Interviewer: The target is a STAS domain-containing protein from an Acidobacteriota bacterium: MSRQDKERKLRLSLETRVTEDVTVICCKGRIAYGAEAAALSGEFAELAPQIRRVVIDLTGVELIDAAGLGALISVALTAQASQCSVTLAAPGGLIRQLLELTRLTSVFELYPTLDAATVASRGQAA

The starting antibody Fv, numbered sequentially along each chain, is: VH: QVQLVQSGGGLVQPGGSLRVSCAASGFIFNSRVMDWVRQAPGKGFEWVGRSRSKAKKYTTEYAASVRGRFTISRHTSEDLLYLELNTVKTEDTAVYFCARNIVTYDVDGNEYFTPHIWGQGTMVTVSS VL: DIQMTQSPSSVSASVGDRVIITCRASQGIDEDLAWYQQKPGRAPRLLIYDAETLDSGVPSRFSGRGSGTEFTLTINSLQPEDFATYYCQQAYSLPLTFGGGTKVEIK

Co-folded model of the target and the binder:
């Protein structure tokens, strides 16, 4: 099996759902490379005018690179412009450390579980 | 929470018409690609068609077996997906499912859509 | 159209058995393959997409492998609720196409 085949198996998959005004974007795989990272920020940009509260669920995310961090920053900027709150949920230990080291925790509220992030999102002023 | 609740269906004569409906809840309906898939009694699955998202202006695609006879449309303010079956044939007899896709992106940014959340199915019987 | 060939068409197994189902595509489809479980009278349930990615809520005894033209679904320790029909489906190009199904029956 080639290295290229192994890299393909870490594709980014996105799913969205809505419960009581909280939109959850479930991410699996990696938020990386130019195009995959842009898919997250692009999907968020399409949704942002229609929504007020978003949780980005990182439970299934195994890798975030520099482009992925850039996409998350783009999400934060778009959220601010659209007056949309965004919280991050359930990063694995390595991803959490990366978010802390890069100071994205100063931009996003980060919660260890999806449930905690969802409750916090609902508690923010409407 | 994500639900697709289907309605419509029933008995229709060959050459007739019928509409099957799919009500979506728990997600941003207009932002998602939707598929119709059918299963003839005792058989496997056949993809029927696709409605693309608002970003793609809801353009549609159809299987060759139904192209020109079936129409997929949306009521975008009511979160309803429709399948209109026209000029039906006995081989159109099947359970019809609507499905919402999960999207996957490759390193080049190509989109791949896989039916994920399915409606409960609606039986359409074409019989003289 | 991409033809999907699934084998075996049926398998008799006992609780606790390891079951392997194979799916072959008539052309390369990269990793764009899904596996579904269907019980009589029910809608299919997505188990695996992208050949190897487990859908949320699916038990870890299910696993998928493969790329290109050959793919497998493995149930590592069959449970009573796993007796069902399993289908593969390619998501590489339209029209989406499905394998013929594998019925997993109690021995």
């Amino acid at each position: 099996m080639s290295r290229q085949d192994k890299e393909r198996k870490l594709r980014l998959s996105l799913e969205t759902r809505v419960t009581e005004d909280v939109t959850v974007i479930c991410c699996k795989g990696r938020i990386a490379y130019g195009a995959e990272a842009a898919a997250l920020s692009g999907e968020f940009a399409e949704l942002a005018p229609q929504i007020r509260r978003v949780v980005i669920d990182l439970t299934g995310v195994e890798l975030i690179d520099a482009a992925g961090l850039g996409a998350l920053i783009s999400v934060a900027l778009t959220a601010q412009a659209s007056q949309c709150s965004v919280t991050l949920a359930a990063p694995g230990g390595l991803i959490r450390q990366l978010l802390e080291l890069t100071r994205l925790t100063s931009v996003f509220e980060l919660y260890p579980t999806l449930d905690a992030a969802t409750v916090a999102s609902r508690g923010q002023a409407a | 929470q994500v639900q697709l609740v289907q309605s419509g269906g029933g008995l229709v004569q060959p050459g007739g018409s019928l509409r099957v409906s799919c009500a979506a809840s728990g997600f941003i309906f207009n932002s998602r690609v939707m598929d119709w898939v059918r299963q003839a009694p005792g058989k496997g699955f056949e993809w029927v068609g696709r409605s693309r998202s608002k970003a793609k202006k809801y353009t549609t695609e159809y299987a060759a077996s139904v192209r020109g006879r079936f129409t997929i449309s949306r009521h975008t303010s009511e979160d309803l997906l429709y399948l209109e079956l026209n000029t039906v044939k006995t081989e159109d007899t099947a359970v019809y499912f609507c499905a919402r896709n999960i999207v996957t992106y490759d390193v080049d940014g190509n989109e791949y859509f896989t039916p994920h959340i399915w409606g409960q199915g609606t039986m359409v019987t074409v019989s003289s | 159209d991409i033809q999907m060939t699934q084998s075996p068409s049926s398998v008799s197994a006992s609780v606790g058995d390891r079951v392997i189902i194979t799916c072959r595509a008539s052309q390369g489809i990269d990793e764009d393959l899904a596996w579904y479980q269907q019980k009589p009278g029910r809608a299919p349930r997505l188990l695996i997409y992208d050949a190897e990615t487990l859908d949320s809520g699916v038990p870890s005894r299910f696993s998928g492998r493969g790329s290109g033209t050959e793919f497998t679904l493995t149930i590592n320790s069959l449970q009573p609720e796993d007796f069902a029909t399993y289908y593969c489906q390619q998501a590489y190009s339209l029209p989406l196409t499905f394998g013929g199904g594998t019925k997993v029956e109690i021995k």

Designer: All structures and effects here come from a prediction model, and real binding may differ.

Interviewer: What does H:R32K+H:D106S do to the heavy chain?

Designer: H:R32 forms a salt bridge with the target's E43, while H:D106 only grazes its R11 and E36. Predicted binding is essentially unchanged. Lysine keeps the bridge and adds a hydrogen bond to T16, so either positive side chain seems to serve. The starting design remains the parent.

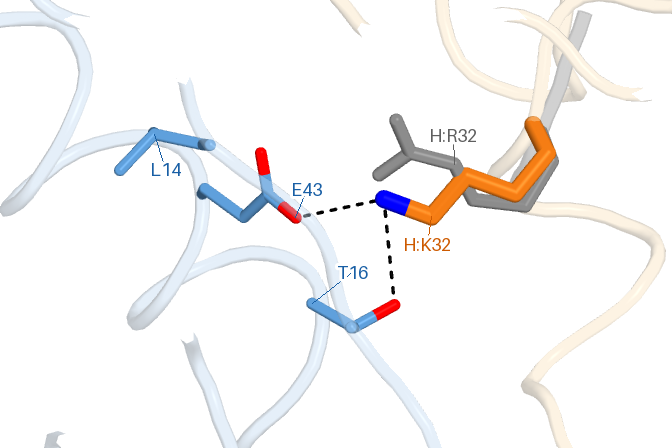
H:R32K beside L14, T16 and E43, with the old side chain gray, the new one orange and the target's residues (always written without a prefix) blue. In every panel, a dashed line is a polar contact in that particular model; the text counts only contacts that most of the models share.

Interviewer: What about H:Y105F+H:V107E?

Designer: H:Y105 pairs its backbone with target L12, rests on L14 and A39, and hydrogen-bonds to E43. H:V107 touches Y33 and bonds through its backbone to E36. The prediction hardly moves, so the parent stays. Phenylalanine gives up the E43 bond but adds packing on L12, perhaps an even trade, and glutamate keeps valine's contacts.

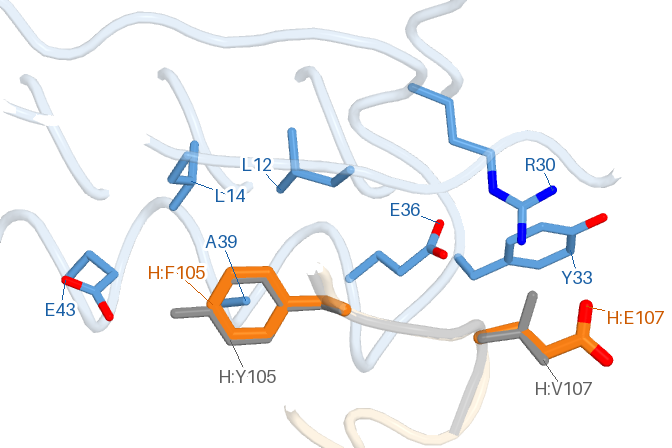
H:Y105F+H:V107E among L12, L14, Y33, E36 and E43.

Interviewer: And that pair with a light-chain substitution, H:Y105F+H:V107E+L:D32N?

Designer: L:D32 forms a salt bridge with target R11. This variant brings a predicted gain and becomes the parent. Asparagine holds R11 by a hydrogen bond, and H:E107 now bridges to R30. Since the pair alone is neutral, L:D32N makes the difference in this setting, possibly because R11 already has an acidic partner in L:D50.

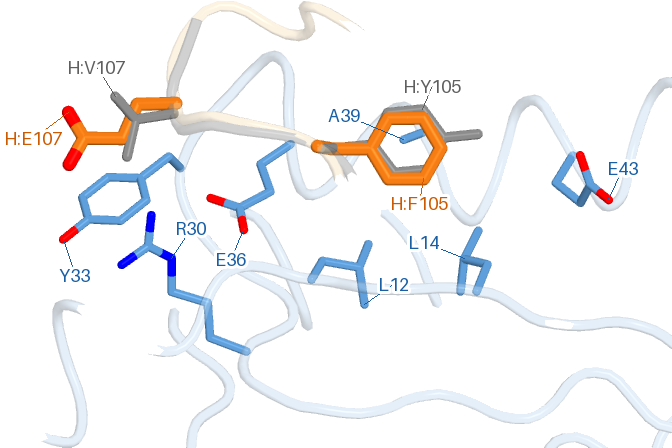
H:Y105F+H:V107E with L12, L14, R30 and Y33.

Interviewer: How does H:F105V+L:D50Y fare?

Designer: H:F105 lies against L12, L14 and A39, and L:D50 makes that salt bridge to R11. The predicted loss is large, and the model cannot place the antibody reliably. Valine may be too short to cover the hydrophobic patch, and tyrosine removes a charge pair. Either could be responsible.

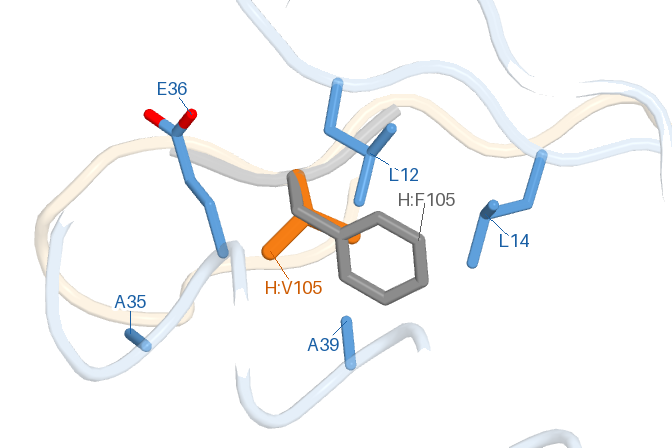
H:F105V near L12, L14 and A39.

Interviewer: What happens with H:S31Y+H:R32N+L:E52F?

Designer: H:S31 just brushes L47, H:R32 bridges to E43, and L:E52 has only slight contact with M1 and K9 in this parent. Predicted binding is stronger, and all three carry forward. Tyrosine lies along the target helix at E46, L47 and Q50, hydrogen-bonding to Q50, while phenylalanine rests on K9 and L10. The added aromatic packing probably outweighs the lost salt bridge.

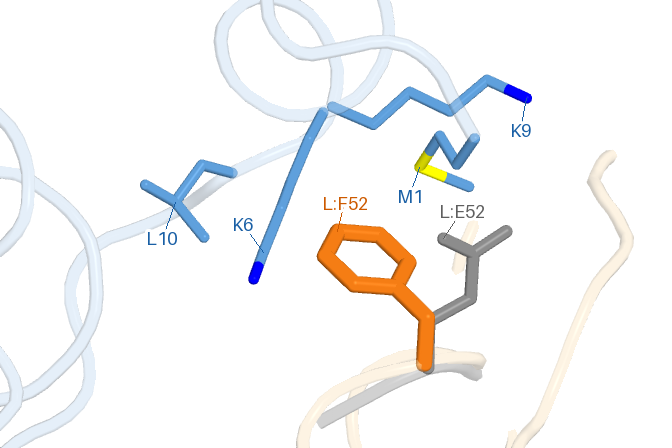
L:E52F near M1, K9 and L10.

Interviewer: Where does H:N30T+L:E31T lead?

Designer: H:N30 has no lasting contact, and L:E31 only skims K9 and R11. A predicted gain makes this the new parent. Both threonines find hydrogen bonds, H:T30 to Q50 and L:T31 to R11. H:Y31 moves its own bond to E43, and H:A55 meets E46. Short hydroxyl side chains seem to suit these polar edges, though their shares cannot be separated.

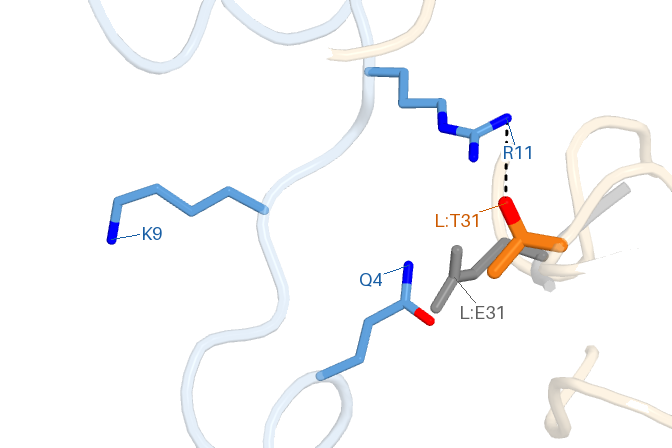
L:E31T with Q4, K9 and R11.

Interviewer: What comes of H:G26L+H:Y31R+L:D50Y?

Designer: H:G26 pairs its backbone with V18. H:Y31 covers T16, E43, E46 and L47, and L:D50 bridges to R11. Predicted binding is much weaker. Yet leucine keeps the backbone bond, arginine bridges to E43 and E46, and tyrosine hydrogen-bonds to R11. These apparently fail to offset losing the L:D50 charge pair, the H:T30 bond to Q50 and nearby packing. L:D50Y has now appeared in two large predicted losses, though never alone.

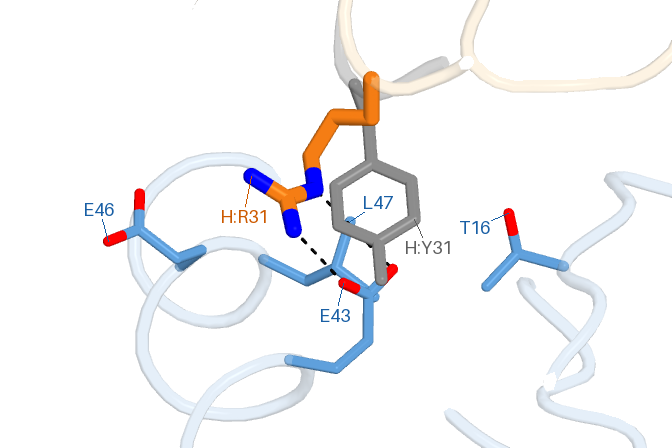
H:Y31R beside T16, E43, E46 and L47.

Interviewer: How about H:G26I+H:Y31E+H:I102D?

Designer: Alongside those same H:G26 and H:Y31 contacts, H:I102 sits against L14 and E15. There is a large predicted loss, with no dependable bound arrangement. Repulsion is a plausible cause, since one new acid would face E43 and E46 and the other E15. Branched isoleucine might also strain the backbone where glycine was.

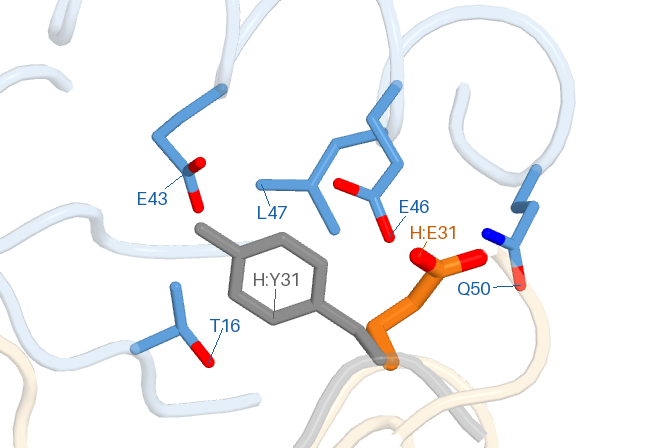
H:Y31E laid onto the parent's pose, near E43, E46, L47 and Q50.

Interviewer: What is the effect of H:I102M+H:D108E?

Designer: H:I102 leans on L14 and E15, whereas H:D108 scarcely reaches A35. Predicted binding holds level, and the parent stays. Methionine only brushes S13 and L14, and glutamate remains peripheral. New contacts from H:I28 to I51 and H:S53 to E46 may make up for the looser packing.

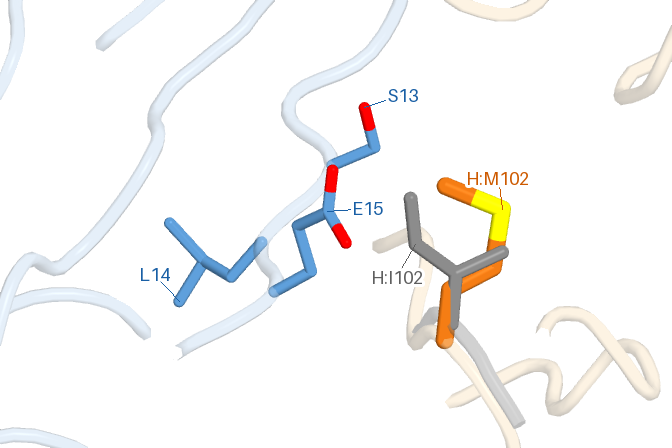
H:I102M with S13, L14 and E15.

Interviewer: And H:D108Y+L:T31Q?

Designer: H:D108 is at the fringe by A35, and L:T31 hydrogen-bonds to R11. The model sees neither gain nor loss, so neither is kept. Tyrosine finds no more contact than aspartate did. Glutamine bonds to the backbone of K9 while L:D30 picks up R11, which looks like an exchange of comparable partners.

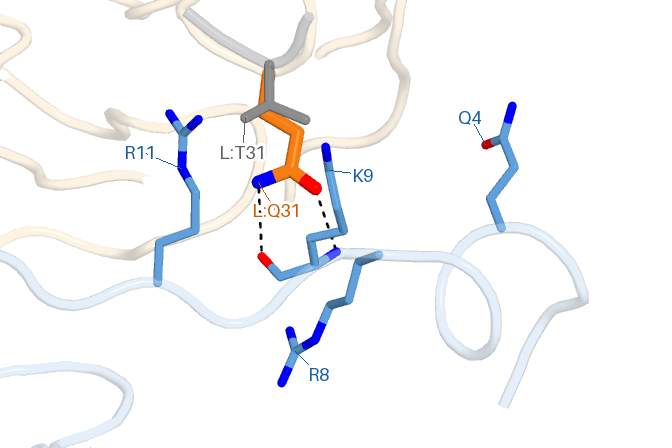
L:T31Q among R8, K9 and R11.

Interviewer: What does H:H116Q+L:D55N do?

Designer: H:H116 rests against E15, and L:D55 puts a negative charge close to that same glutamate. Predicted binding is stronger, and this becomes the parent. Glutamine hydrogen-bonds to E15, asparagine removes the like charge, and H:I28 gains packing on I51. Both amides plausibly make the surroundings of E15 more favorable, though neither is tested alone.

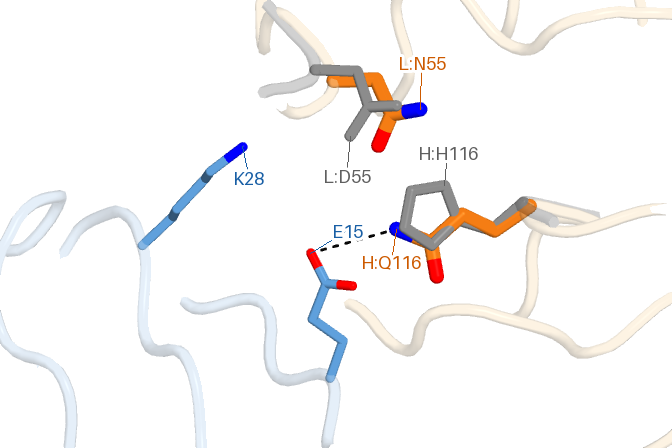
H:H116Q+L:D55N with E15 and K28.

Interviewer: What about H:S53L+H:I102M?

Designer: H:S53 lightly touches E46, and H:I102 packs against L14 and E15. The result is a large predicted loss. Leucine finds no stable partner, methionine sits loosely, and packing on R17, I51 and E46 disappears elsewhere. H:I102M was tolerated in an earlier variant, so I suspect the leucine, although the parent differs.

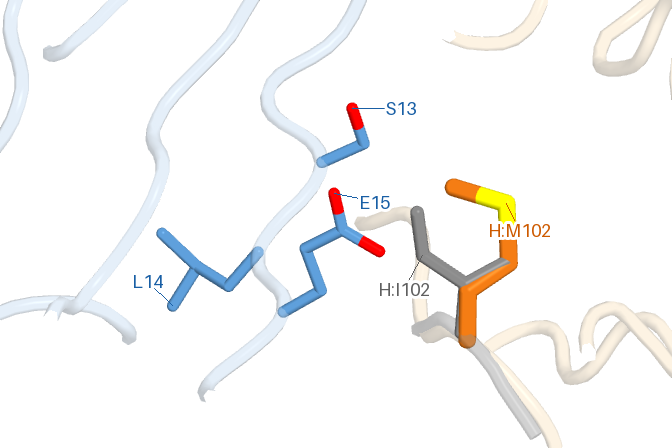
H:I102M beside S13, L14 and E15.

Interviewer: How does H:S53N+H:D106Y+H:G109S turn out?

Designer: H:S53 grazes E46, H:D106 lies against R11, and H:G109 just reaches A35. Predicted binding is far weaker. Asparagine gains a bond to E46 and the other two keep similar contacts, but H:I102 loses L14, H:F105 loses its packing on L12, and L:N32 lets go of R11. The substitutions may unsettle CDR-H3, costing more than the new bond returns.

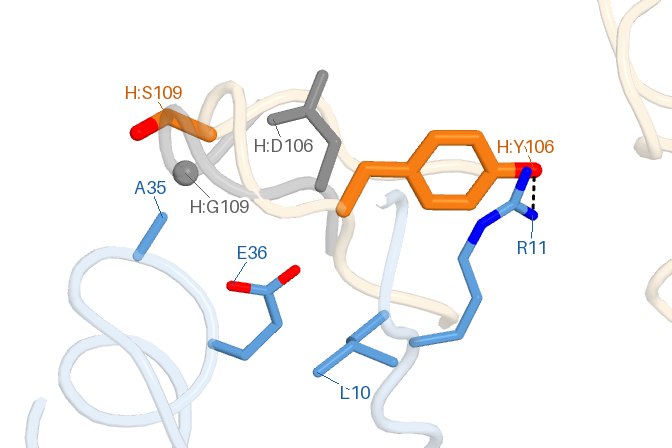
H:D106Y+H:G109S near L10, R11, A35 and E36.

Interviewer: What happens with H:F27K+H:T30L?

Designer: H:F27 only skims T16, R17 and V18, while H:T30 hydrogen-bonds to Q50. The model predicts a large loss. Neither new residue holds a contact, and the H:G26 backbone bond to V18 goes, along with packing on R17 and I51. Leucine cannot replace the hydroxyl bond, and the phenylalanine may be needed to shape CDR-H1 from within.

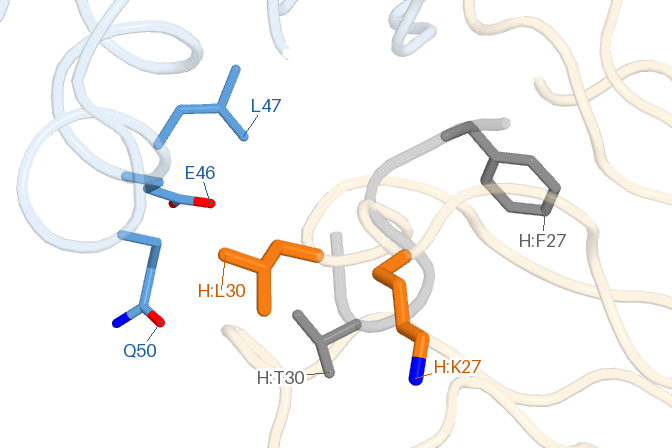
H:F27K+H:T30L near E46, L47 and Q50, with the parent laid onto the variant's pose.

Interviewer: And H:F27Y+H:S53Y?

Designer: Both old residues touch the target only lightly, H:F27 along T16 to V18 and H:S53 at E46. Predicted binding is weaker. H:Y27 sits much as before, and H:Y53 finds no partner, while H:I28 loses L47 and I51 and H:V2 loses R17. Extra bulk may displace CDR-H1. Every replacement of H:S53 accompanies a predicted loss, though always with other substitutions.

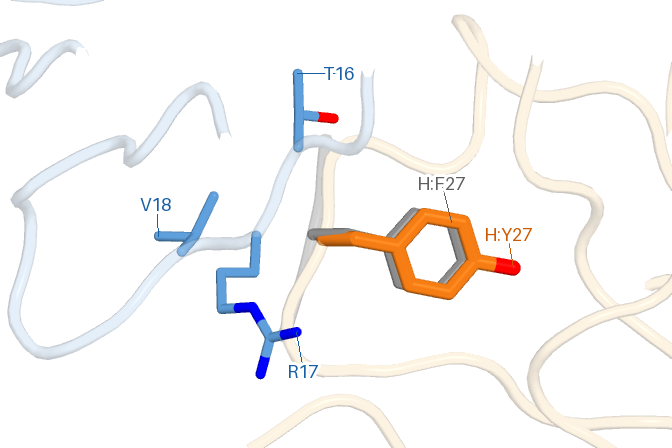
H:F27Y alongside T16, R17 and V18.

Interviewer: What does H:F113Y+L:T53V give?

Designer: H:F113 makes no regular contact with the target, and L:T53 brushes L10 and K28. It gives a predicted loss. Tyrosine also stays off the target, and valine still grazes K28, so the contacts do not explain the result.

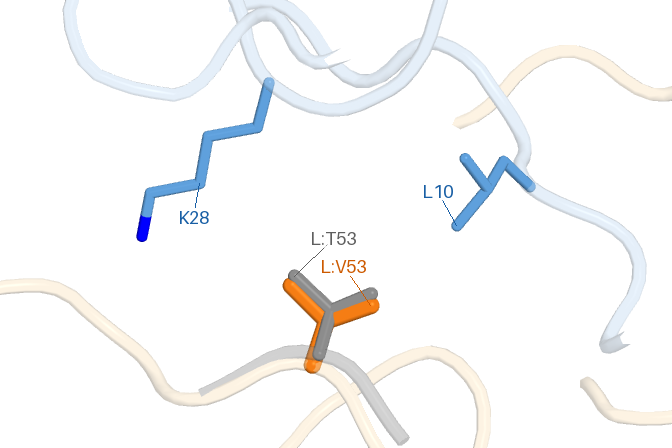
L:T53V near L10 and K28.

Interviewer: How does H:Y31H+H:V103I compare?

Designer: H:Y31 spreads across T16, E43, E46 and L47 and bonds to E43. H:V103 both packs against L14 and pairs with its backbone. Predicted binding is about the same, so the parent stands. Histidine keeps the E43 bond and the packing on E46 and L47, and isoleucine keeps the backbone pairing. That seems enough, despite some lost packing on L14 and I51.

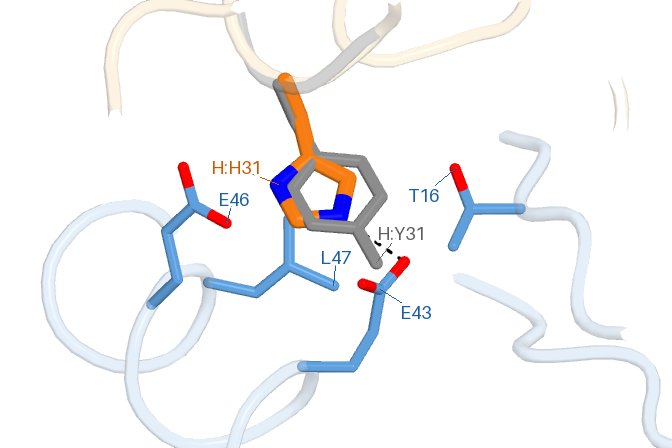
H:Y31H with T16, E43, E46 and L47.

Interviewer: Which design comes out best overall?

Designer: The one carrying H:N30T+H:S31Y+H:R32N+H:Y105F+H:V107E+H:H116Q and L:E31T+L:D32N+L:E52F+L:D55N. Its predicted binding is far stronger than the start's, and its interface is modelled with confidence.

Its sequence is: VH: QVQLVQSGGGLVQPGGSLRVSCAASGFIFTYNVMDWVRQAPGKGFEWVGRSRSKAKKYTTEYAASVRGRFTISRHTSEDLLYLELNTVKTEDTAVYFCARNIVTFDEDGNEYFTPQIWGQGTMVTVSS VL: DIQMTQSPSSVSASVGDRVIITCRASQGIDTNLAWYQQKPGRAPRLLIYDAFTLNSGVPSRFSGRGSGTEFTLTINSLQPEDFATYYCQQAYSLPLTFGGGTKVEIK

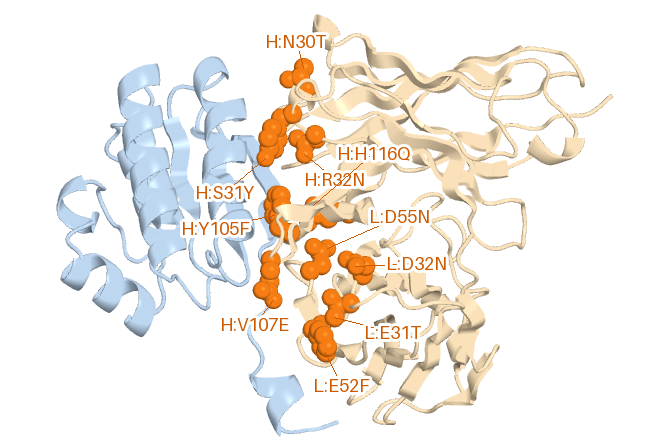
The whole final complex, with the target pale blue, the antibody pale orange and the side chains that differ from the start as orange spheres.

Interviewer: So what does this target want from a binder?

Designer: The predictions favor backbone pairing along the target's stretch from L12 to V18, through H:F105, H:V103 and H:G26. Around it they favor hydrophobic cover, with an aromatic ring at H:105 over L12, L14 and A39, and H:I28 on V18, L47 and I51. On the helix, they favor a ring at H:31 that can hydrogen-bond to E43, and threonine at H:30 for Q50.

The charged target residues seem best served by one opposite charge plus neutral polar neighbors. R11 has L:D50 and L:N32, while E15 has H:R100 and H:Q116, with L:N55 replacing a nearby acid.

The predictions argue against acids facing E15, E43 or E46, larger residues at H:26 or H:53, and giving up H:F27 or L:D50. These cautions are inferred from combined substitutions. Several variants gain a bond yet show a predicted loss, so the additions to favor are those that leave the central backbone pairing and packing intact.